The target is a MafI family immunity protein from Streptomyces.

Target sequence: MTDHPLASSWTTTRNHLTAAMSCLTETAEIDPSGVQEWLDHNELGLAFDDLVDLGHDRELPPAFWQHLDEAAREMNLYSAALDKPHITSADLCRRHIAAASESNDTTR

Starting minibinder sequence: SEADRRRYRRGQRALRRALAEVEALLAAGPDAPEPEPELDQGPPADYTNGLKAAIVRFRNVARIFERFLERLRQ

A model of the two together, with the target as the first chain:
Amino acid sequence: MTDHPLASSWTTTRNHLTAAMSCLTETAEIDPSGVQEWLDHNELGLAFDDLVDLGHDRELPPAFWQHLDEAAREMNLYSAALDKPHITSADLCRRHIAAASESNDTTR
Amino acid sequence: SEADRRRYRRGQRALRRALAEVEALLAAGPDAPEPEPELDQGPPADYTNGLKAAIVRFRNVARIFERFLERLRQ
């Protein structure tokens, strides 16, 4: 029985991270096995960190960053809480979202 | 490489975080209340006990980091 109150949140986050990983592998010759291992072990934040690091210096479709943004929102990585983990990765993701929205987004 | 250095540092931080969780739970003792769940870390399969989950998490992080280090030597 695994009806944990956060199970739905973890599943939603995992789905977004998996979709971002797919965008990455479709676009670049990158070995995703490290990211997949984090996901297999429910280390959702570490998978997020790896994906941001792998993607932040590359040309990727907006969907990659949009999925990471949704994962960050689901994991509450954009909160003002001090000393939270993943703060550097979340900041980079937010920067990429802003850049991508500038070229594609007609609504806010 | 710079990408390898960044991954090394992330692995180092992840390992330190997992070890600190185990140490905190050991210090709190077997009767301590179970820690609150985290949005960024789901439980390992088969475990909901705080200390056992932290130990399994530490082992998983260490194993993944070890595999990374092996790749660097190749």

All structures and outcomes here are computed predictions, and none has been confirmed by experiment.

What happens when Q41V and G42Y are made together in the binder's loop? Computed binding falls far below that of the starting design, which remains the baseline. Binder Q41 originally hydrogen bonds to target E43, and binder G42 pairs backbone to backbone with target N42. The variant cannot be placed reliably on the target, so its contacts are unknown. Valine cannot make glutamine's side-chain hydrogen bond, and tyrosine may not fit where glycine does, but this step does not separate their effects.

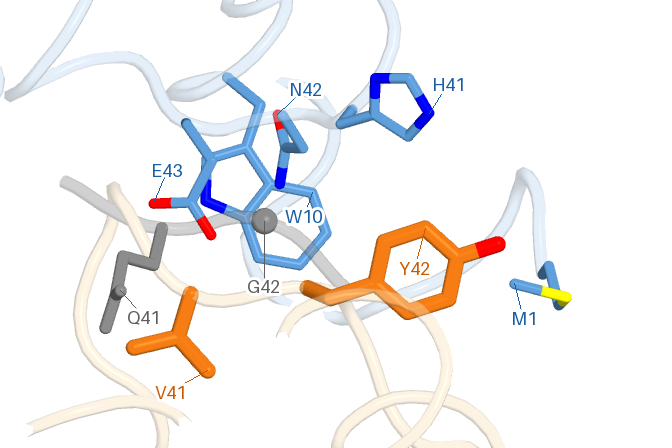
Binder substitutions Q41V and G42Y are shown with target M1, W10, H41, N42 and E43, with old side chains in gray, new ones in orange and target residues in blue. These views use one predicted model apiece and draw its polar contacts as dashes; the text follows the consensus of the predictions, so the two can differ.

How does the binder fare with N49F in the loop and E66L in helix 2? It outperforms the baseline in silico, and both substitutions are carried forward. N49 has no lasting partner, whereas F49 rests against target H4. Binder position 66 makes no steady contact as either residue. The new ring contact may help, as may leucine's preference for helices, but neither can be credited alone.

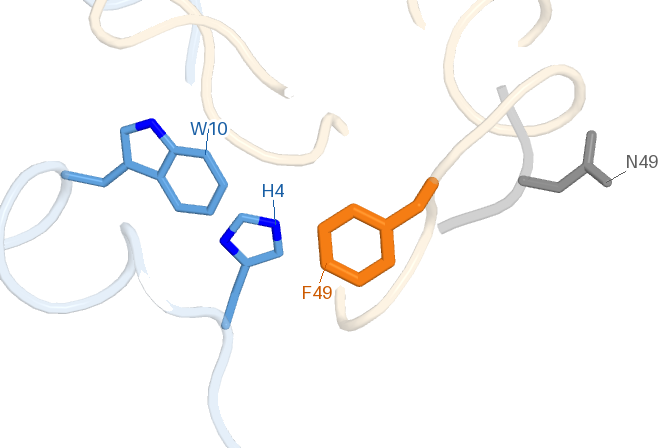
Binder substitution N49F is shown with target H4 and W10.

Does Y47Q, nearby in the binder's loop, make a difference? Computed binding is about the same, so the baseline keeps Y47. The glutamine touches target M1, where the tyrosine has no regular contact, but binder F49 loses its contact with target H4. One contact near the target's N-terminus may simply be traded for another.

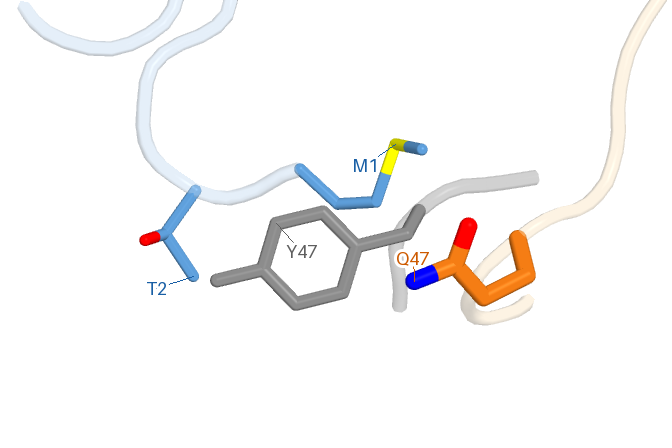
Binder substitution Y47Q is shown with target M1 and T2.

What comes of putting a glutamate in each binder helix, with R10E and I64E? Predicted binding hardly moves, and neither is kept. In the baseline, binder R10 lies against target D49 and forms a salt bridge with D50, while binder I64 covers target E37 and W38. The variant sits differently: E10 has no steady partner, E64 meets target T88, and binder R17 and E38 form salt bridges with target D83 and K84, respectively. These new pairings may compensate, so the result does not show that glutamates suit the original site.

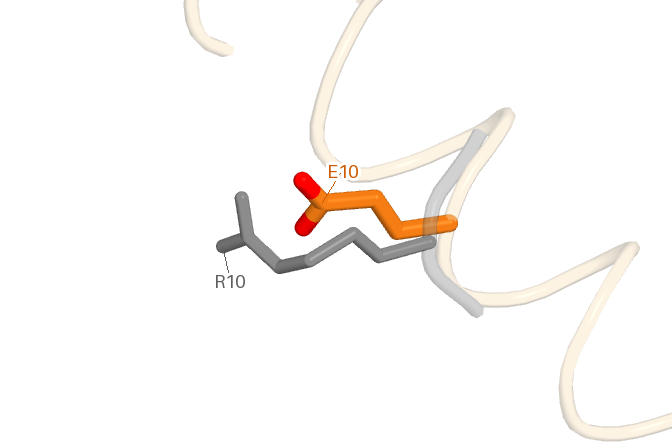
Binder substitution R10E is shown with the old binder laid onto the new pose and no target residue close enough to draw.

What does G11Y do in the binder's first helix? It is predicted to stabilize the complex and joins the baseline. Glycine makes no consistent contact here, but tyrosine lies against target W38 and D50 and hydrogen bonds to both. A ring tipped with a hydroxyl appears well suited to this partly aromatic, partly acidic patch. The gain comes even though binder F49 leaves target H4 and binder N60 loses its hydrogen bond to target H41.

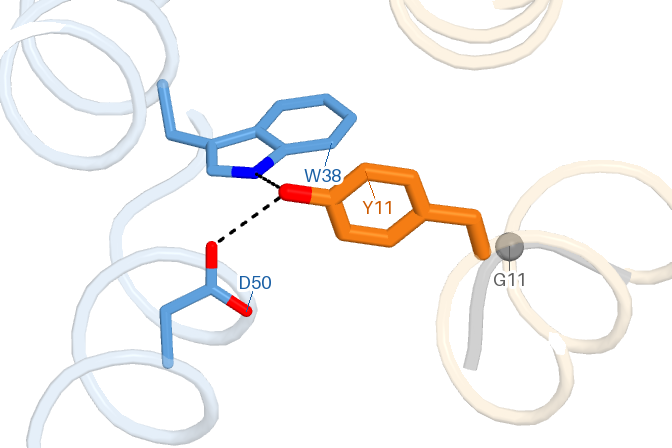
Binder substitution G11Y is shown with target W38 and D50.

What if R67E reverses a charge in the binder's second helix? Computed binding stays roughly level, and R67 is retained. Its salt bridge with target E37 gives way to two negative charges close together. Meanwhile binder R63 pairs with that same E37, and binder F49 and N60 recover their contact with target H4 and hydrogen bond to target H41, which may offset the repulsion.

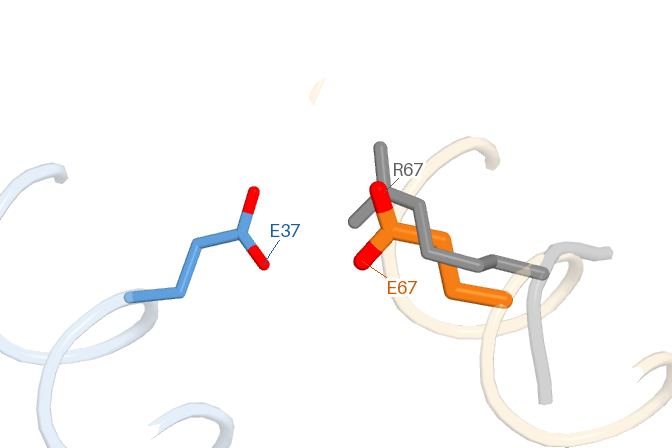
Binder substitution R67E is shown with target E37.

And if R67K is combined with Y47T in the binder's loop? This design is predicted to bind worse and is set aside. Lysine preserves the salt bridge to target E37, binder position 47 has no lasting contact before or after, and binder F49 regains target H4. The contacts do not explain the decline, and either substitution could be responsible.

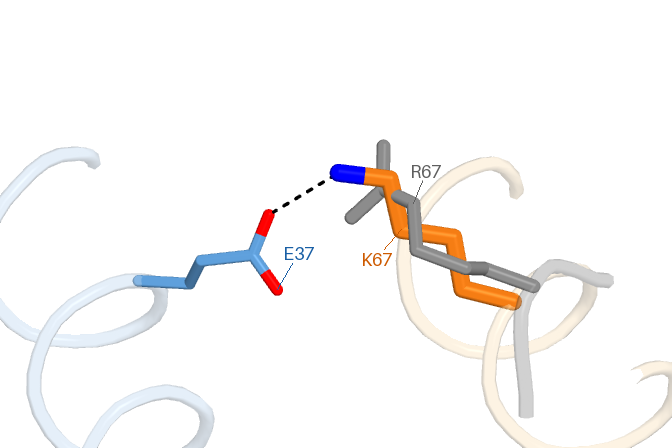
Binder substitution R67K is shown with target E37.

How does the binder's first helix respond to A14L? The variant underperforms in silico by a wide margin, so alanine stays. Binder A14 sits against target L46, but with leucine there is no dependable model of the complex. A plausible reading is that the space holds a methyl group and little more.

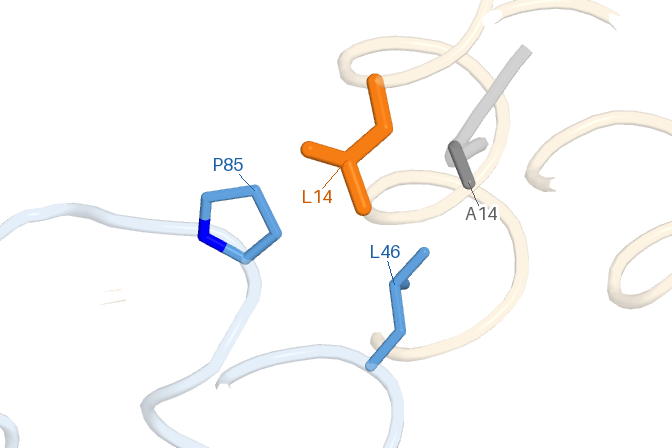
Binder substitution A14L is shown with target L46 and P85.

What is the effect of Q41R in the binder's loop? Computed binding goes up, and R41 enters the baseline. Glutamine's hydrogen bond to target E43 is replaced by arginine lying alongside that residue. No salt bridge is seen between them, although a positive charge plausibly suits this acidic surface. Elsewhere, binder N60 regains its hydrogen bond to target H41, and binder P37 loses contact with target W10.

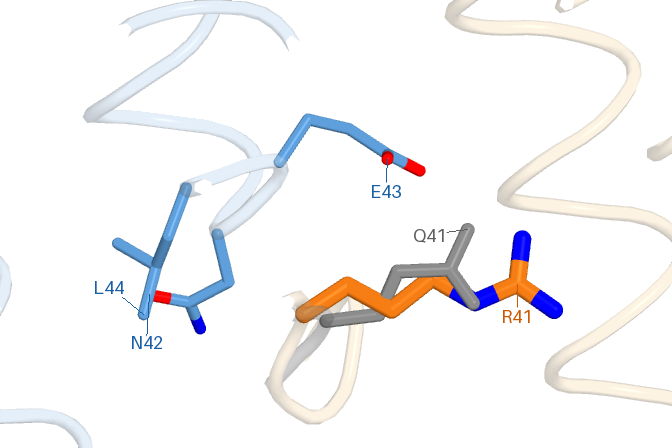
Binder substitution Q41R is shown with target N42, E43 and L44.

What about an arginine in the binder's first helix, through A14R? It is predicted to destabilize the complex severely and is not kept. Like alanine, the arginine touches target L46, and it adds a salt bridge with target E43. Binder R10 also gains contacts, while binder R57 no longer rests against target E43. Crowding may outweigh the additions, a reminder that an extra salt bridge does not guarantee better predicted binding.

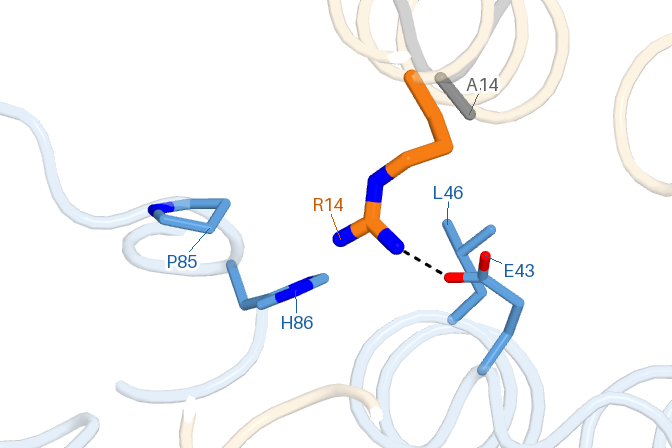
Binder substitution A14R is shown with target E43, L46, P85 and H86.

Where does a step combining R6H and R10K in binder helix 1 lead? Computed binding goes down, and both arginines stay. Binder position 6 exchanges a salt bridge with target D53 for a hydrogen bond. Binder K10 keeps the salt bridges to target D50 and D53, but lies snugly only against D49. Binder Y11 also loses its hydrogen bonds and its contact with target D50. The arginines may help organize this whole patch, though their separate roles are unresolved.

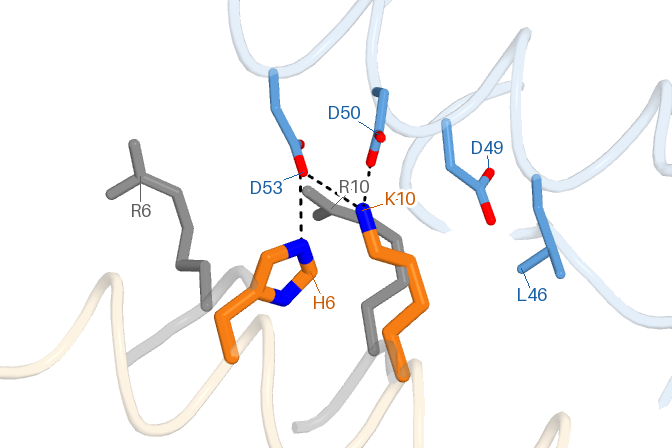
Binder substitutions R6H and R10K are shown with target L46, D49, D50 and D53.

What follows from D40V and P43M in the binder's loop? The design is predicted to bind far worse, leaving the baseline as it is. Binder D40 makes backbone hydrogen bonds with target L44 and G45, contacts target M75 and H86, and hydrogen bonds to H86. Valine only grazes M75, the binder shifts, and its E38 loses a backbone hydrogen bond to target W10. Binder M43 still engages target W10 and N42, as proline does. That points toward D40V as the likelier cause, without isolating it.

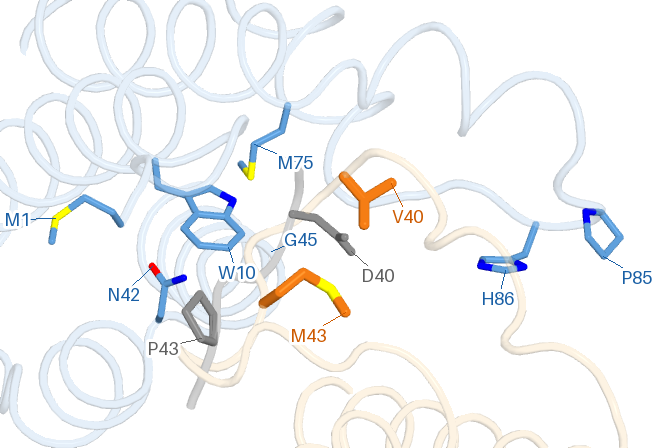
Binder substitutions D40V and P43M are shown with target M1, W10, N42, G45, M75, P85 and H86.

How do Y11G in helix 1 and G50P in the loop affect the binder? Computed binding drops sharply, and both are discarded. Returning to glycine removes the ring contacts and hydrogen bonds with target W38 and D50, so a loss agrees with the earlier gain from G11Y. Binder position 50 has no steady partner in either form, but proline could add a cost by restricting the loop's shape.

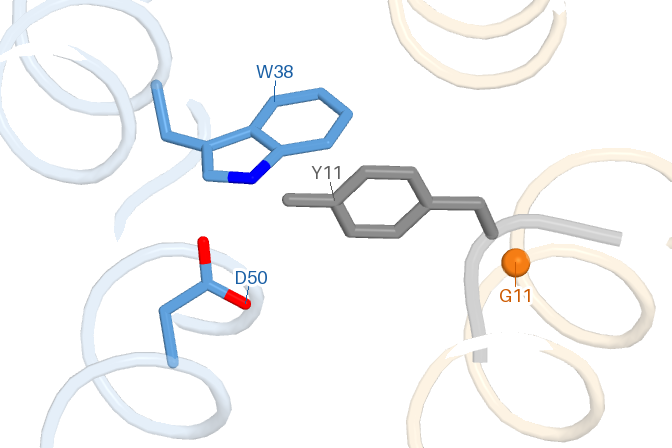
Binder substitution Y11G is shown with target W38 and D50.

Does G50E alone, in the binder's loop, change the prediction? It performs on a par with the baseline in silico and is not adopted. Neither residue holds a contact with the target, yet the binder moves. Its R6 and R10 lose their salt bridges with target D53 and D50, respectively, R10 pairs with target D91, and binder Y11 meets target T88. Binder R7 also approaches the like-charged target R95. Similar outcomes can thus conceal different modelled interfaces.

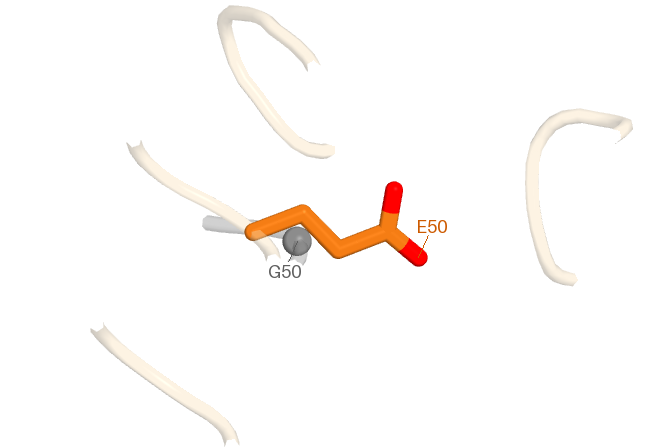
Binder substitution G50E is shown with the old binder laid onto the new pose and no target residue near enough to draw.

What does A14V bring to the binder's first helix? It strongly underperforms the baseline in silico, and alanine is retained. Valine still touches target L46, and binder R7 and R10 gain interactions with target D53 and D49, so the contacts alone do not account for the loss. Taken with leucine and arginine, the result suggests that added bulk is the shared problem. Valine's poor fit in helices may also contribute.

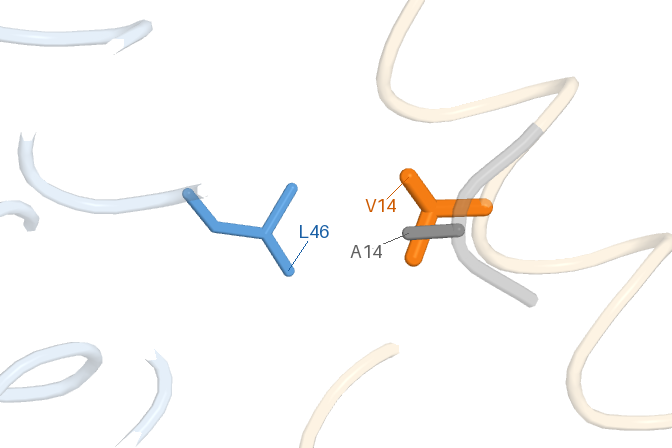
Binder substitution A14V is shown with target L46.

What happens with E38F in the binder's loop? Predicted binding is essentially unchanged, and the baseline keeps E38. Both residues hydrogen bond to target W10 through the backbone, which probably explains why such different side chains are tolerated. Binder F49 returns to target H4 without an evident benefit.

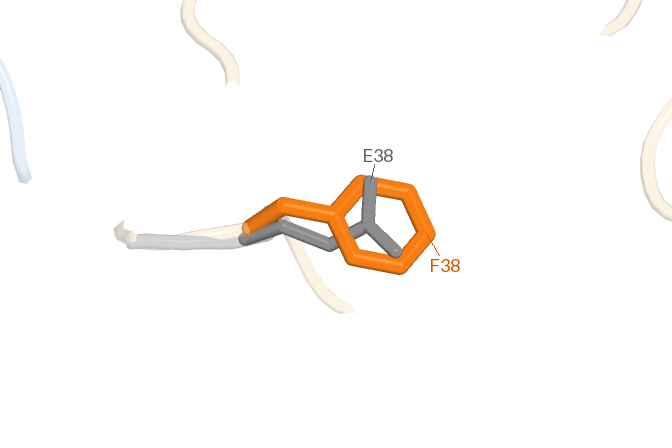
Binder substitution E38F is shown with no target residue close enough to draw.

How does R17L, in the binder's first helix, compare? Computed binding holds about steady, so the substitution is left out. R17 only brushes target P85 and H86, and leucine makes no lasting contact, while binder R13 comes to rest against P85. Position 17 seems to contribute little in this arrangement.

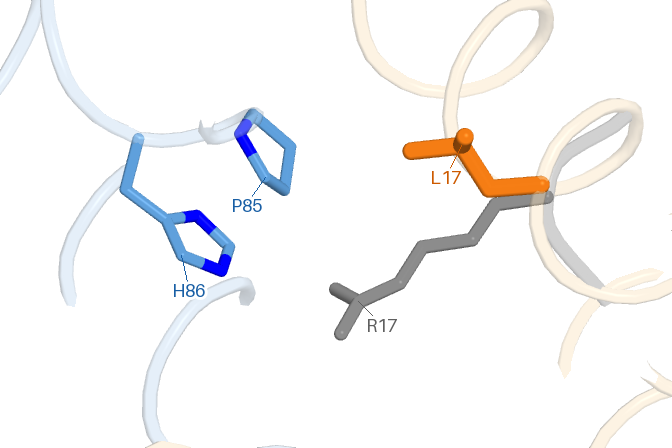
Binder substitution R17L is shown with target P85 and H86.

The best design overall carries G11Y, Q41R, N49F and E66L. It is predicted to bind far better than the starting design, and its interface is modelled with confidence.

Final sequence: SEADRRRYRRYQRALRRALAEVEALLAAGPDAPEPEPELDRGPPADYTFGLKAAIVRFRNVARIFLRFLERLRQ

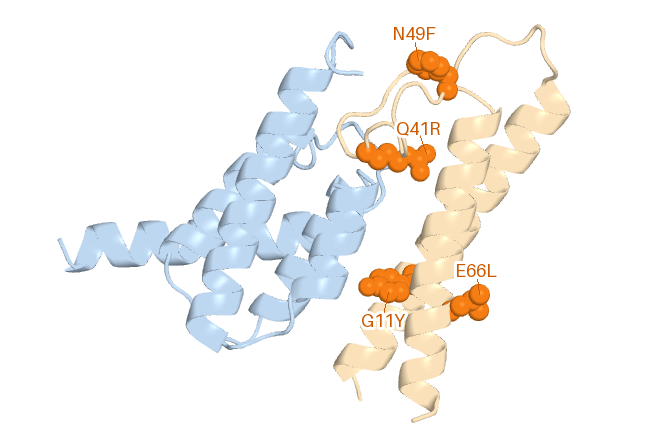
The whole final complex is shown with the target in pale blue, the binder in pale orange and the side chains that differ from the start as orange spheres.

Against this target, the predictions favor a binder that meets acidic residues with positive charge and covers the hydrophobic surface beside them. In binder helix 1, that means arginines at 6 and 10 facing the target's D49, D50 and D53 patch, tyrosine at 11 spanning target W38 and D50, and a small alanine at 14 against target L46.

In the binder's loop, they favor arginine at 41 beside target E43, with D40, G42 and P43 preserving the backbone hydrogen bonds to target N42, L44 and G45. Binder P37 and L39 supply nonpolar contacts around target L6. Binder F49 and L66 are supported only as a pair, and F49's contact is variable, ending on target M1. In binder helix 2, R57 pairs with target E43, N60 hydrogen bonds to target H41, and V61 and I64 cover target W38, though no step tests any of these alone.

Binder positions 17, 38, 47 and 67 each tolerate the single substitution tried there. The predictions argue against enlarging A14, and against the paired changes that replace R6 and R10, remove Y11 while putting proline at 50, combine Y47T with R67K, or bring hydrophobic side chains into binder positions 40 to 43.